The target is a DUF1878 family protein from Bacillaceae, or possibly one domain of it.

Target sequence: MEKLKVNAMEGNSSMDEFIGRIEKIEYYQTLLLKMVEEDHMPFYQMVIKEQLSKEDVDEILSICEKLSIKLEEQKAEGLLVFTPLLIEFSKTIQFKMNVKDTVTAMLKQQMYTPLMEEFMKLLK

Starting minibinder: MSERNRTLQALILEQLREARTLLAQVQEAFARSGSGADRAEQQDQIDRLEASIVFLQRLLRTVYERAAAE

A model of the two together, with the target as the first chain:
Amino acid sequence: MEKLKVNAMEGNSSMDEFIGRIEKIEYYQTLLLKMVEEDHMPFYQMVIKEQLSKEDVDEILSICEKLSIKLEEQKAEGLLVFTPLLIEFSKTIQFKMNVKDTVTAMLKQQMYTPLMEEFMKLLK
Amino acid sequence: MSERNRTLQALILEQLREARTLLAQVQEAFARSGSGADRAEQQDQIDRLEASIVFLQRLLRTVYERAAAE
């Protein structure tokens, strides 16, 4: 009821658009500050250039965390090749960013380094 | 100017452009709003965008000052 009061927007969908855009600006502020304070932040640069939301990035980081745990478990079991992990990672990110460029950027920014090193071996 | 500084300036300027564009759109919506609840929400949006513009302007100045020192 209260959401139907008239304003310049076409109902709640216009207001939701504004909120999403404001949140993206505020998120990119935090990344830009880190990039000004520190060198070698190519993953954050990619995020902004590709227009990824915080939610998109959170999903990417979540899969990286999950797969890093799996990698350590599989190494402890004696496995040496981790192609299924790369396939799972690729399925998550392939429509958001280039897989190899993302792995490269994350390595340079020192994010999930053991996992990204194994992925780079498979992507070469 | 270094490639890093050029990249940072371009990214900051793009966010400033988006923030200013969005501020104008929210201000237009605020001017047409007839309800107190919608106006309060839109005022919060205006306040956040104005804060972002100030922050981004300061950040841009920092990058310019570093570029001039190089």

All the structures and binding effects described here are computed, and none has been measured.

## Mutant 1: L22M, D38N, T62D

These edits together leave predicted binding about level with the starting design, which serves as the reference. In binder helix 1, Met22 covers the target's Phe18, Arg21 and Ile22 as leucine did, so one hydrophobic side chain seems to stand in for another. In helix 2, positions 38 and 62 only graze target Met15 and Val36, respectively, before and after. Binder Ala19 loses contact with target Ile25. The edits are dropped.

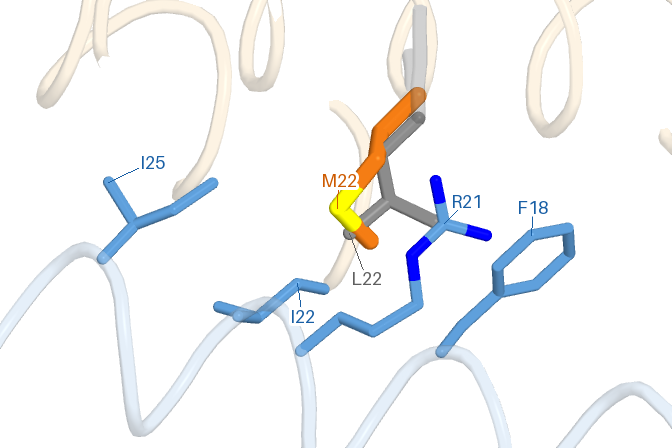
L22M beside target Phe18, Arg21, Ile22 and Ile25, with the old side chain gray, the new one orange and the target's residues blue. In every panel, a dashed line is a polar contact in that particular model; a bond that most other predictions lack is treated as absent in the text.

## Mutant 2: G34F

Predicted affinity hardly moves, and the reference stands. Position 34 lies in the loop between the binder's helices, where neither glycine nor phenylalanine keeps a steady hold on the target.

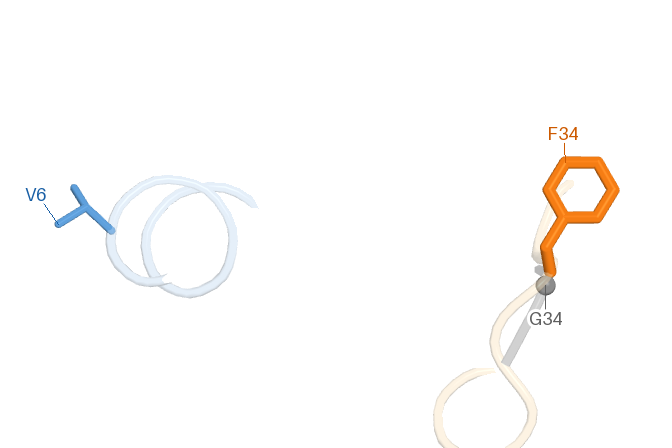
G34F with target Val6.

## Mutant 3: A19T

This mutant is predicted to bind about as well as the reference and is set aside. Threonine in helix 1 rests against target Ile25, as alanine did. Its extra methyl and hydroxyl fit but find no new partner.

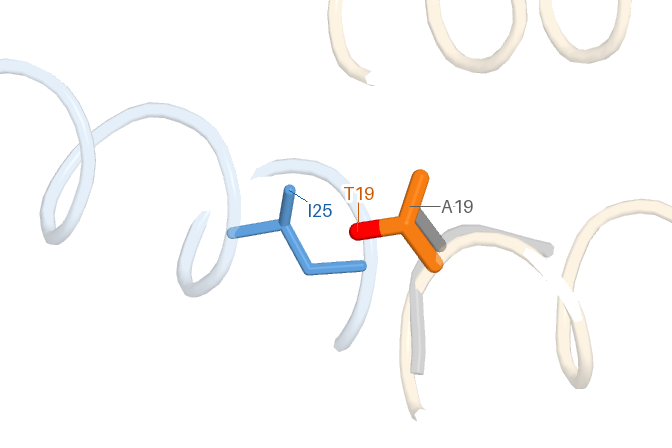
A19T beside target Ile25.

## Mutant 4: L56F

L56F is predicted to boost binding and becomes the reference. Leu56, in binder helix 2, lay against target Gln29. Phenylalanine keeps that contact and also reaches Ile25, while binder Ala19 loses its own contact with Ile25. The larger ring probably covers this hydrophobic spot on the target helix more fully.

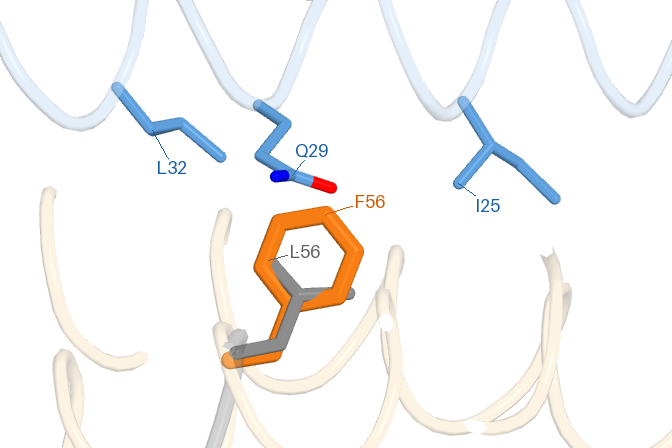
L56F with target Ile25, Gln29 and Leu32.

## Mutant 5: Q9E, A19S, Q25M

This combination is a better predicted binder, and all three helix 1 edits are carried forward. Position 9 has no steady target contact in either form, and position 19 only brushes Ile25. Met25 keeps glutamine's contact with target Phe18 but gives up its hydrogen bond to Arg21. Elsewhere, binder Leu11 gains contact with target Ile48, and binder Val63 loses target Val36.

A nonpolar side chain is a plausible partner for Phe18, but the gain cannot be assigned to any one edit.

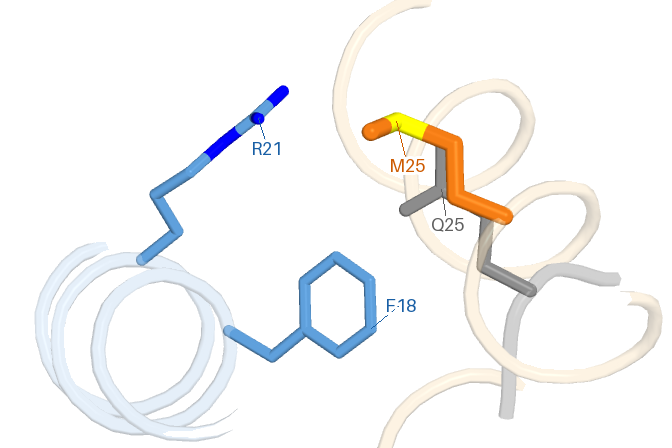
Q25M beside target Phe18 and Arg21.

## Mutant 6: M25V

Predicted binding is much the same, so Met25 stays. The shorter valine still meets target Phe18, although binder Leu22 loses contact with target Ile22. This suggests that a nonpolar residue here does not need methionine's length.

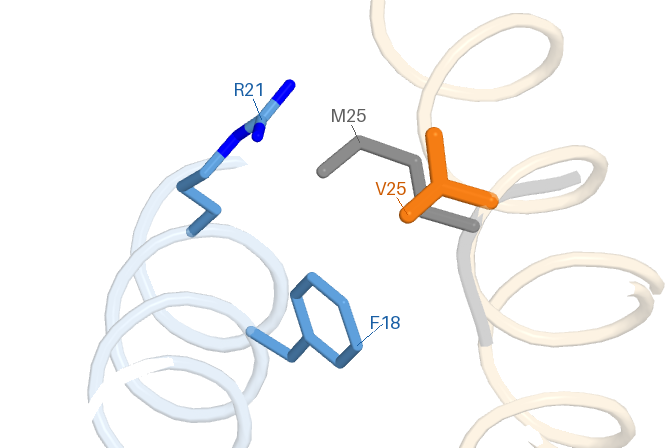
M25V beside target Phe18 and Arg21.

## Mutant 7: Q42L

The edit makes little difference to predicted affinity and is not kept. Gln42, in helix 2, touches target Met15, and leucine touches Phe18 as well. The chemistry looks well matched, but the added contact brings no clear benefit.

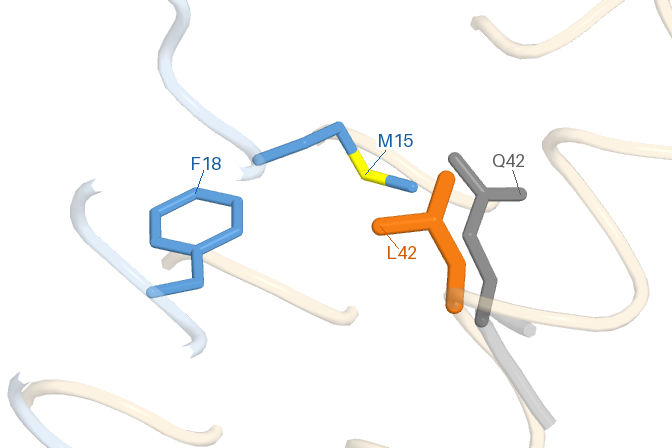
Q42L with target Met15 and Phe18.

## Mutant 8: R66K

This mutant is predicted to be on a par with the reference, which remains in place. Near the end of helix 2, lysine donates a hydrogen bond to the backbone of target Val36 just as arginine does, so either donor seems adequate. Binder Leu11 also picks up contact with target Lys49.

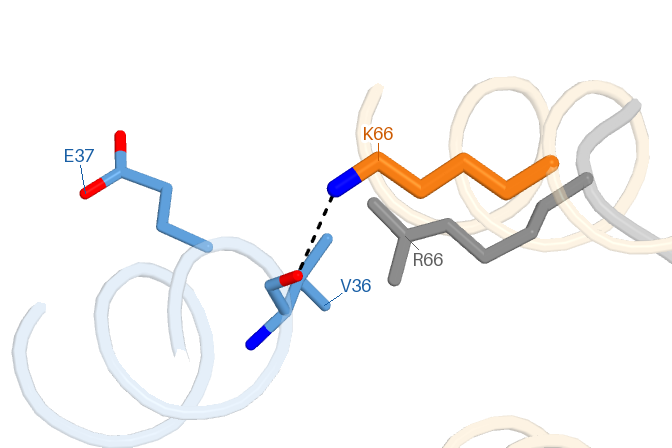
R66K near target Val36 and Glu37.

## Mutant 9: T62W

T62W is predicted to impair binding and is discarded. Thr62, in helix 2, only skims target Val36, whereas tryptophan lies across Leu33, Val36 and Glu37. Binder Val63 regains Val36, but binder Leu11 loses target Ile48.

The bulky ring may shift how the binder sits, which would fit the tolerance of a small aspartate here in mutant 1. The contacts alone do not settle the cause.

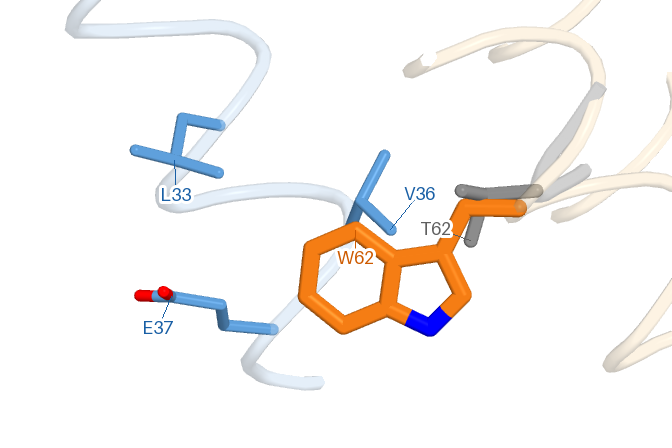
T62W against target Leu33, Val36 and Glu37.

## Mutant 10: L22A, Q45M, R66K

The net predicted effect is about nil, and the reference is unchanged. Ala22 gives up leucine's contacts with target Phe18, Arg21 and Ile22 and only grazes Ile25. On helix 2, Met45 extends from glutamine's partner, target Ile22, to Met15, Phe18 and Ile19. Lys66 keeps the backbone hydrogen bond to Val36 and also leans on that residue.

Binder Ala29, Phe30 and Val63 gain contact with target Phe18, Met15 and Val36, respectively, while Leu11 loses target Ile48. The new packing may offset the missing leucine.

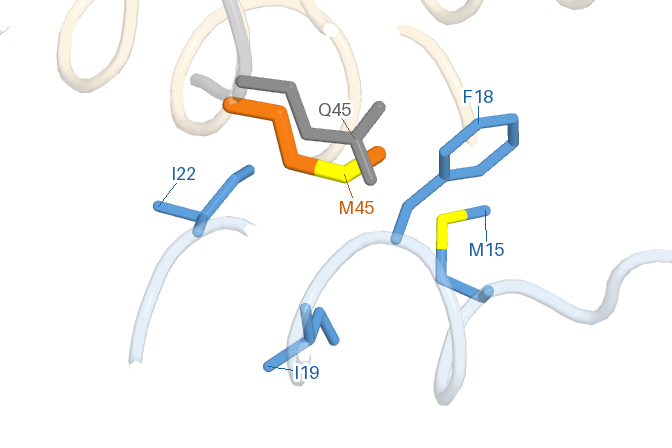
Q45M among target Met15, Phe18, Ile19 and Ile22.

## Mutant 11: Q45M

Alone, Q45M also leaves predicted affinity roughly where it was, and Gln45 stays. Methionine adds target Met15 and Phe18 to the existing Ile22 contact, while binder Leu11 again loses target Ile48. As with Q42L, extra hydrophobic coverage of this patch yields no evident gain.

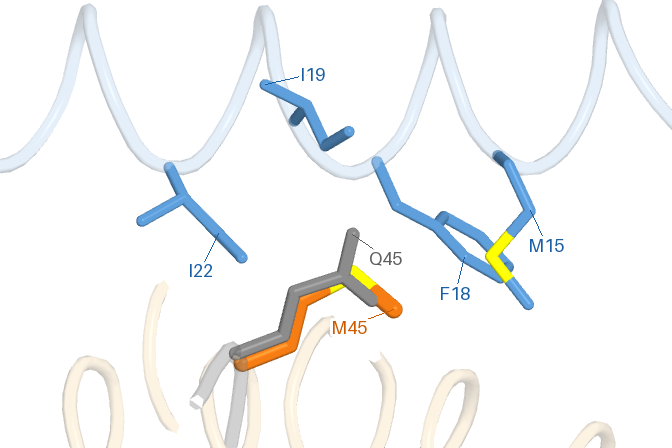
Q45M on its own, with target Met15, Phe18, Ile19 and Ile22.

## Mutant 12: D38E

No real change in binding is predicted, so Asp38 is retained. Both acids sit against target Met15 from helix 2. The longer side chain keeps the same charge and finds nothing new to pair with.

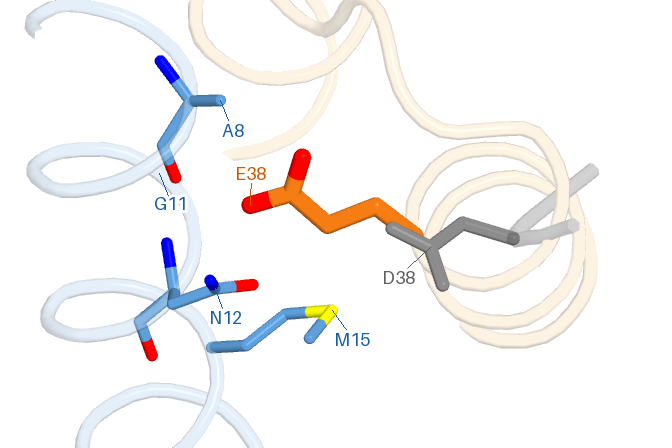
D38E near target Ala8, Gly11, Asn12 and Met15.

## Mutant 13: N5Y

Predicted affinity rises, and this mutant becomes the reference. Neither asparagine nor tyrosine at this early position in helix 1 makes steady contact with the target, so the contacts do not explain the result. An indirect effect on the helix that carries binder Arg4 and Leu8 is possible, but speculative.

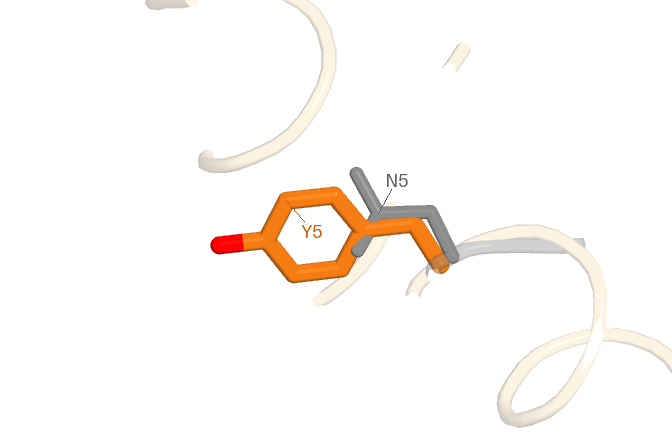
N5Y, with no target residue close enough to be drawn.

## Mutant 14: T7I, Q45A, F56R

This mutant is predicted to bind much more weakly and is dropped. In helix 1, Ile7 touches target Gln45 as threonine did. The binder's Ala45 largely loses contact with target Ile22. Arg56 still lies against target Ile25 and Gln29, and adds hydrogen bonds to the Ile25 backbone and to Gln29. Binder Leu11 gains target Met35, and Arg66 forms a salt bridge with target Glu37.

Placing a charge where an aromatic ring covered Ile25 could cost more than the new polar bonds repay. The lost packing at position 45 may also matter, and the edits are not tested separately.

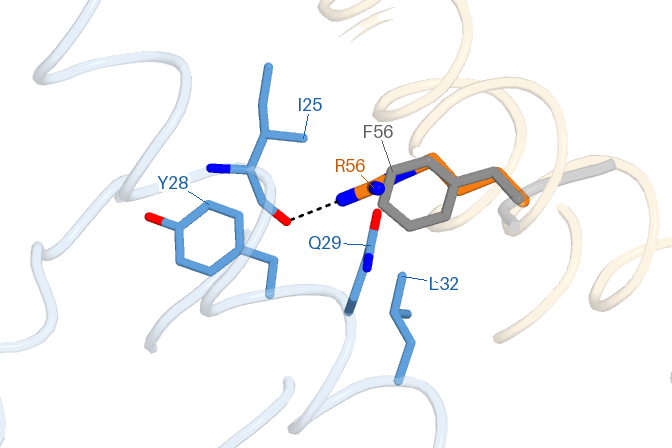
F56R with target Ile25, Tyr28, Gln29 and Leu32.

## Mutant 15: R4M, E41K, Q42I

These edits are predicted to diminish binding sharply, and none is kept. Arg4, at the start of helix 1, hydrogen-bonds to the backbone of target Met35, Val36 and Glu38 and forms a salt bridge with Asp39. Methionine can do neither and merely touches Asp39. In helix 2, Lys41 loses glutamate's contact with target Met15, while Ile42 meets Met15 more fully than glutamine did.

Losing the arginine's network is the likeliest cause, though the charge reversal at position 41 or the branched Ile42 could contribute.

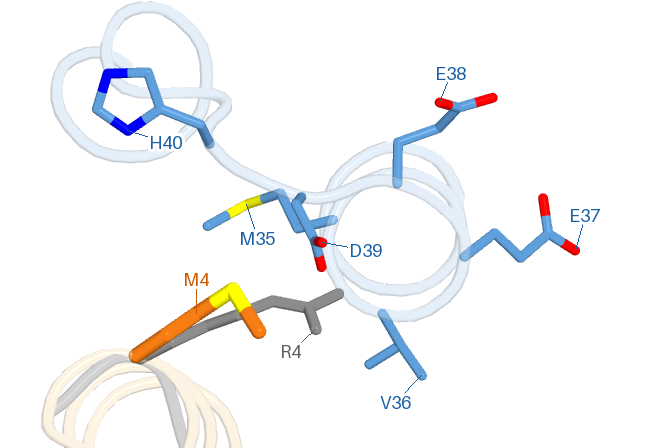
R4M beside target Met35, Val36, Glu37, Glu38, Asp39 and His40.

## Mutant 16: F55S

Predicted binding holds about steady, and the reference keeps Phe55. This helix 2 ring rests on target Gln29. Serine stays in contact and adds a hydrogen bond to it, while binder Phe56 gains target Leu32. These gains may make up for the missing ring.

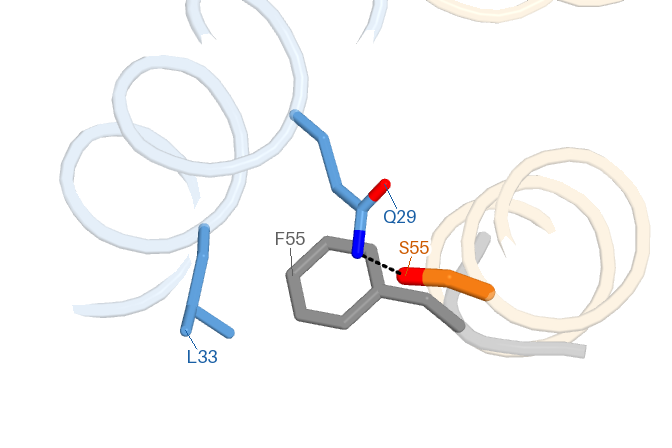
F55S with target Gln29 and Leu33.

## Mutant 17: L22I

This edit neither improves nor impairs predicted binding appreciably, so Leu22 stays. Isoleucine keeps target Phe18 and Arg21 but loses Ile22. Together with the earlier methionine and alanine variants, this suggests that exact shape matters little at this position.

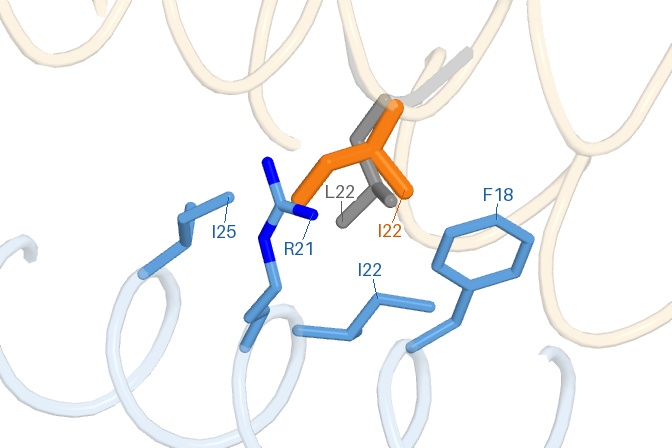
L22I with target Phe18, Arg21, Ile22 and Ile25.

## What this target wants

The best design overall is mutant 13, which carries N5Y, Q9E, A19S, Q25M and L56F. It is a far better predicted binder than the starting design, and its interface is modelled with confidence.

Final sequence: MSERYRTLEALILEQLRESRTLLAMVQEAFARSGSGADRAEQQDQIDRLEASIVFFQRLLRTVYERAAAE

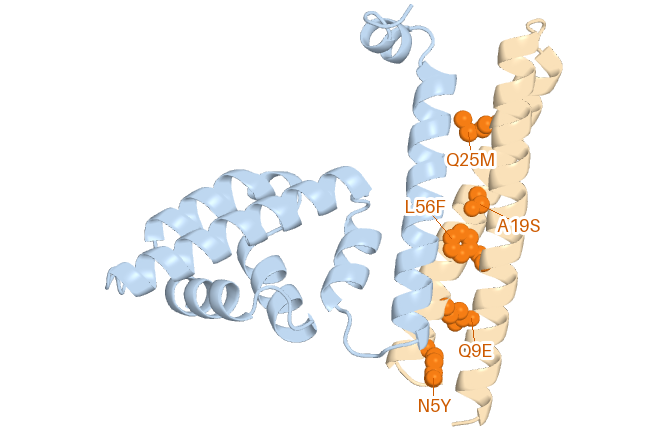
The final complex, with the target pale blue, the binder pale orange and side chains that differ from the start as orange spheres.

The predictions favor two helices laying hydrophobic side chains along the target's surface from Phe18 to Val36. Binder Leu8, Leu11, Ile12 and Leu59 cover the region around target Leu32 and Val36, while Leu22, Met25, Val26 and Leu49 cover Phe18 and Ile22. Of these, only positions 22 and 25 are varied, and both accept other nonpolar residues. The best-supported preference at the interface is phenylalanine at binder position 56, over target Ile25 and Gln29.

Polar contacts accompany this packing. The models favor keeping Arg4 where it can reach target Asp39 and the nearby backbone, and either arginine or lysine at position 66 for the Val36 backbone. Binder Glu18 and Arg48 pair with target Arg21 and Glu26, and Ser52 hydrogen-bonds to Gln29, though these three are untested. Tyr5 is favored despite making no steady contact.

The predictions argue against tryptophan at position 62 and, less certainly because other edits came with them, against arginine at 56 or removing Arg4. Extra hydrophobic contact from positions 42 and 45 earns no clear predicted gain, so a larger contact area alone is a poor guide on this target.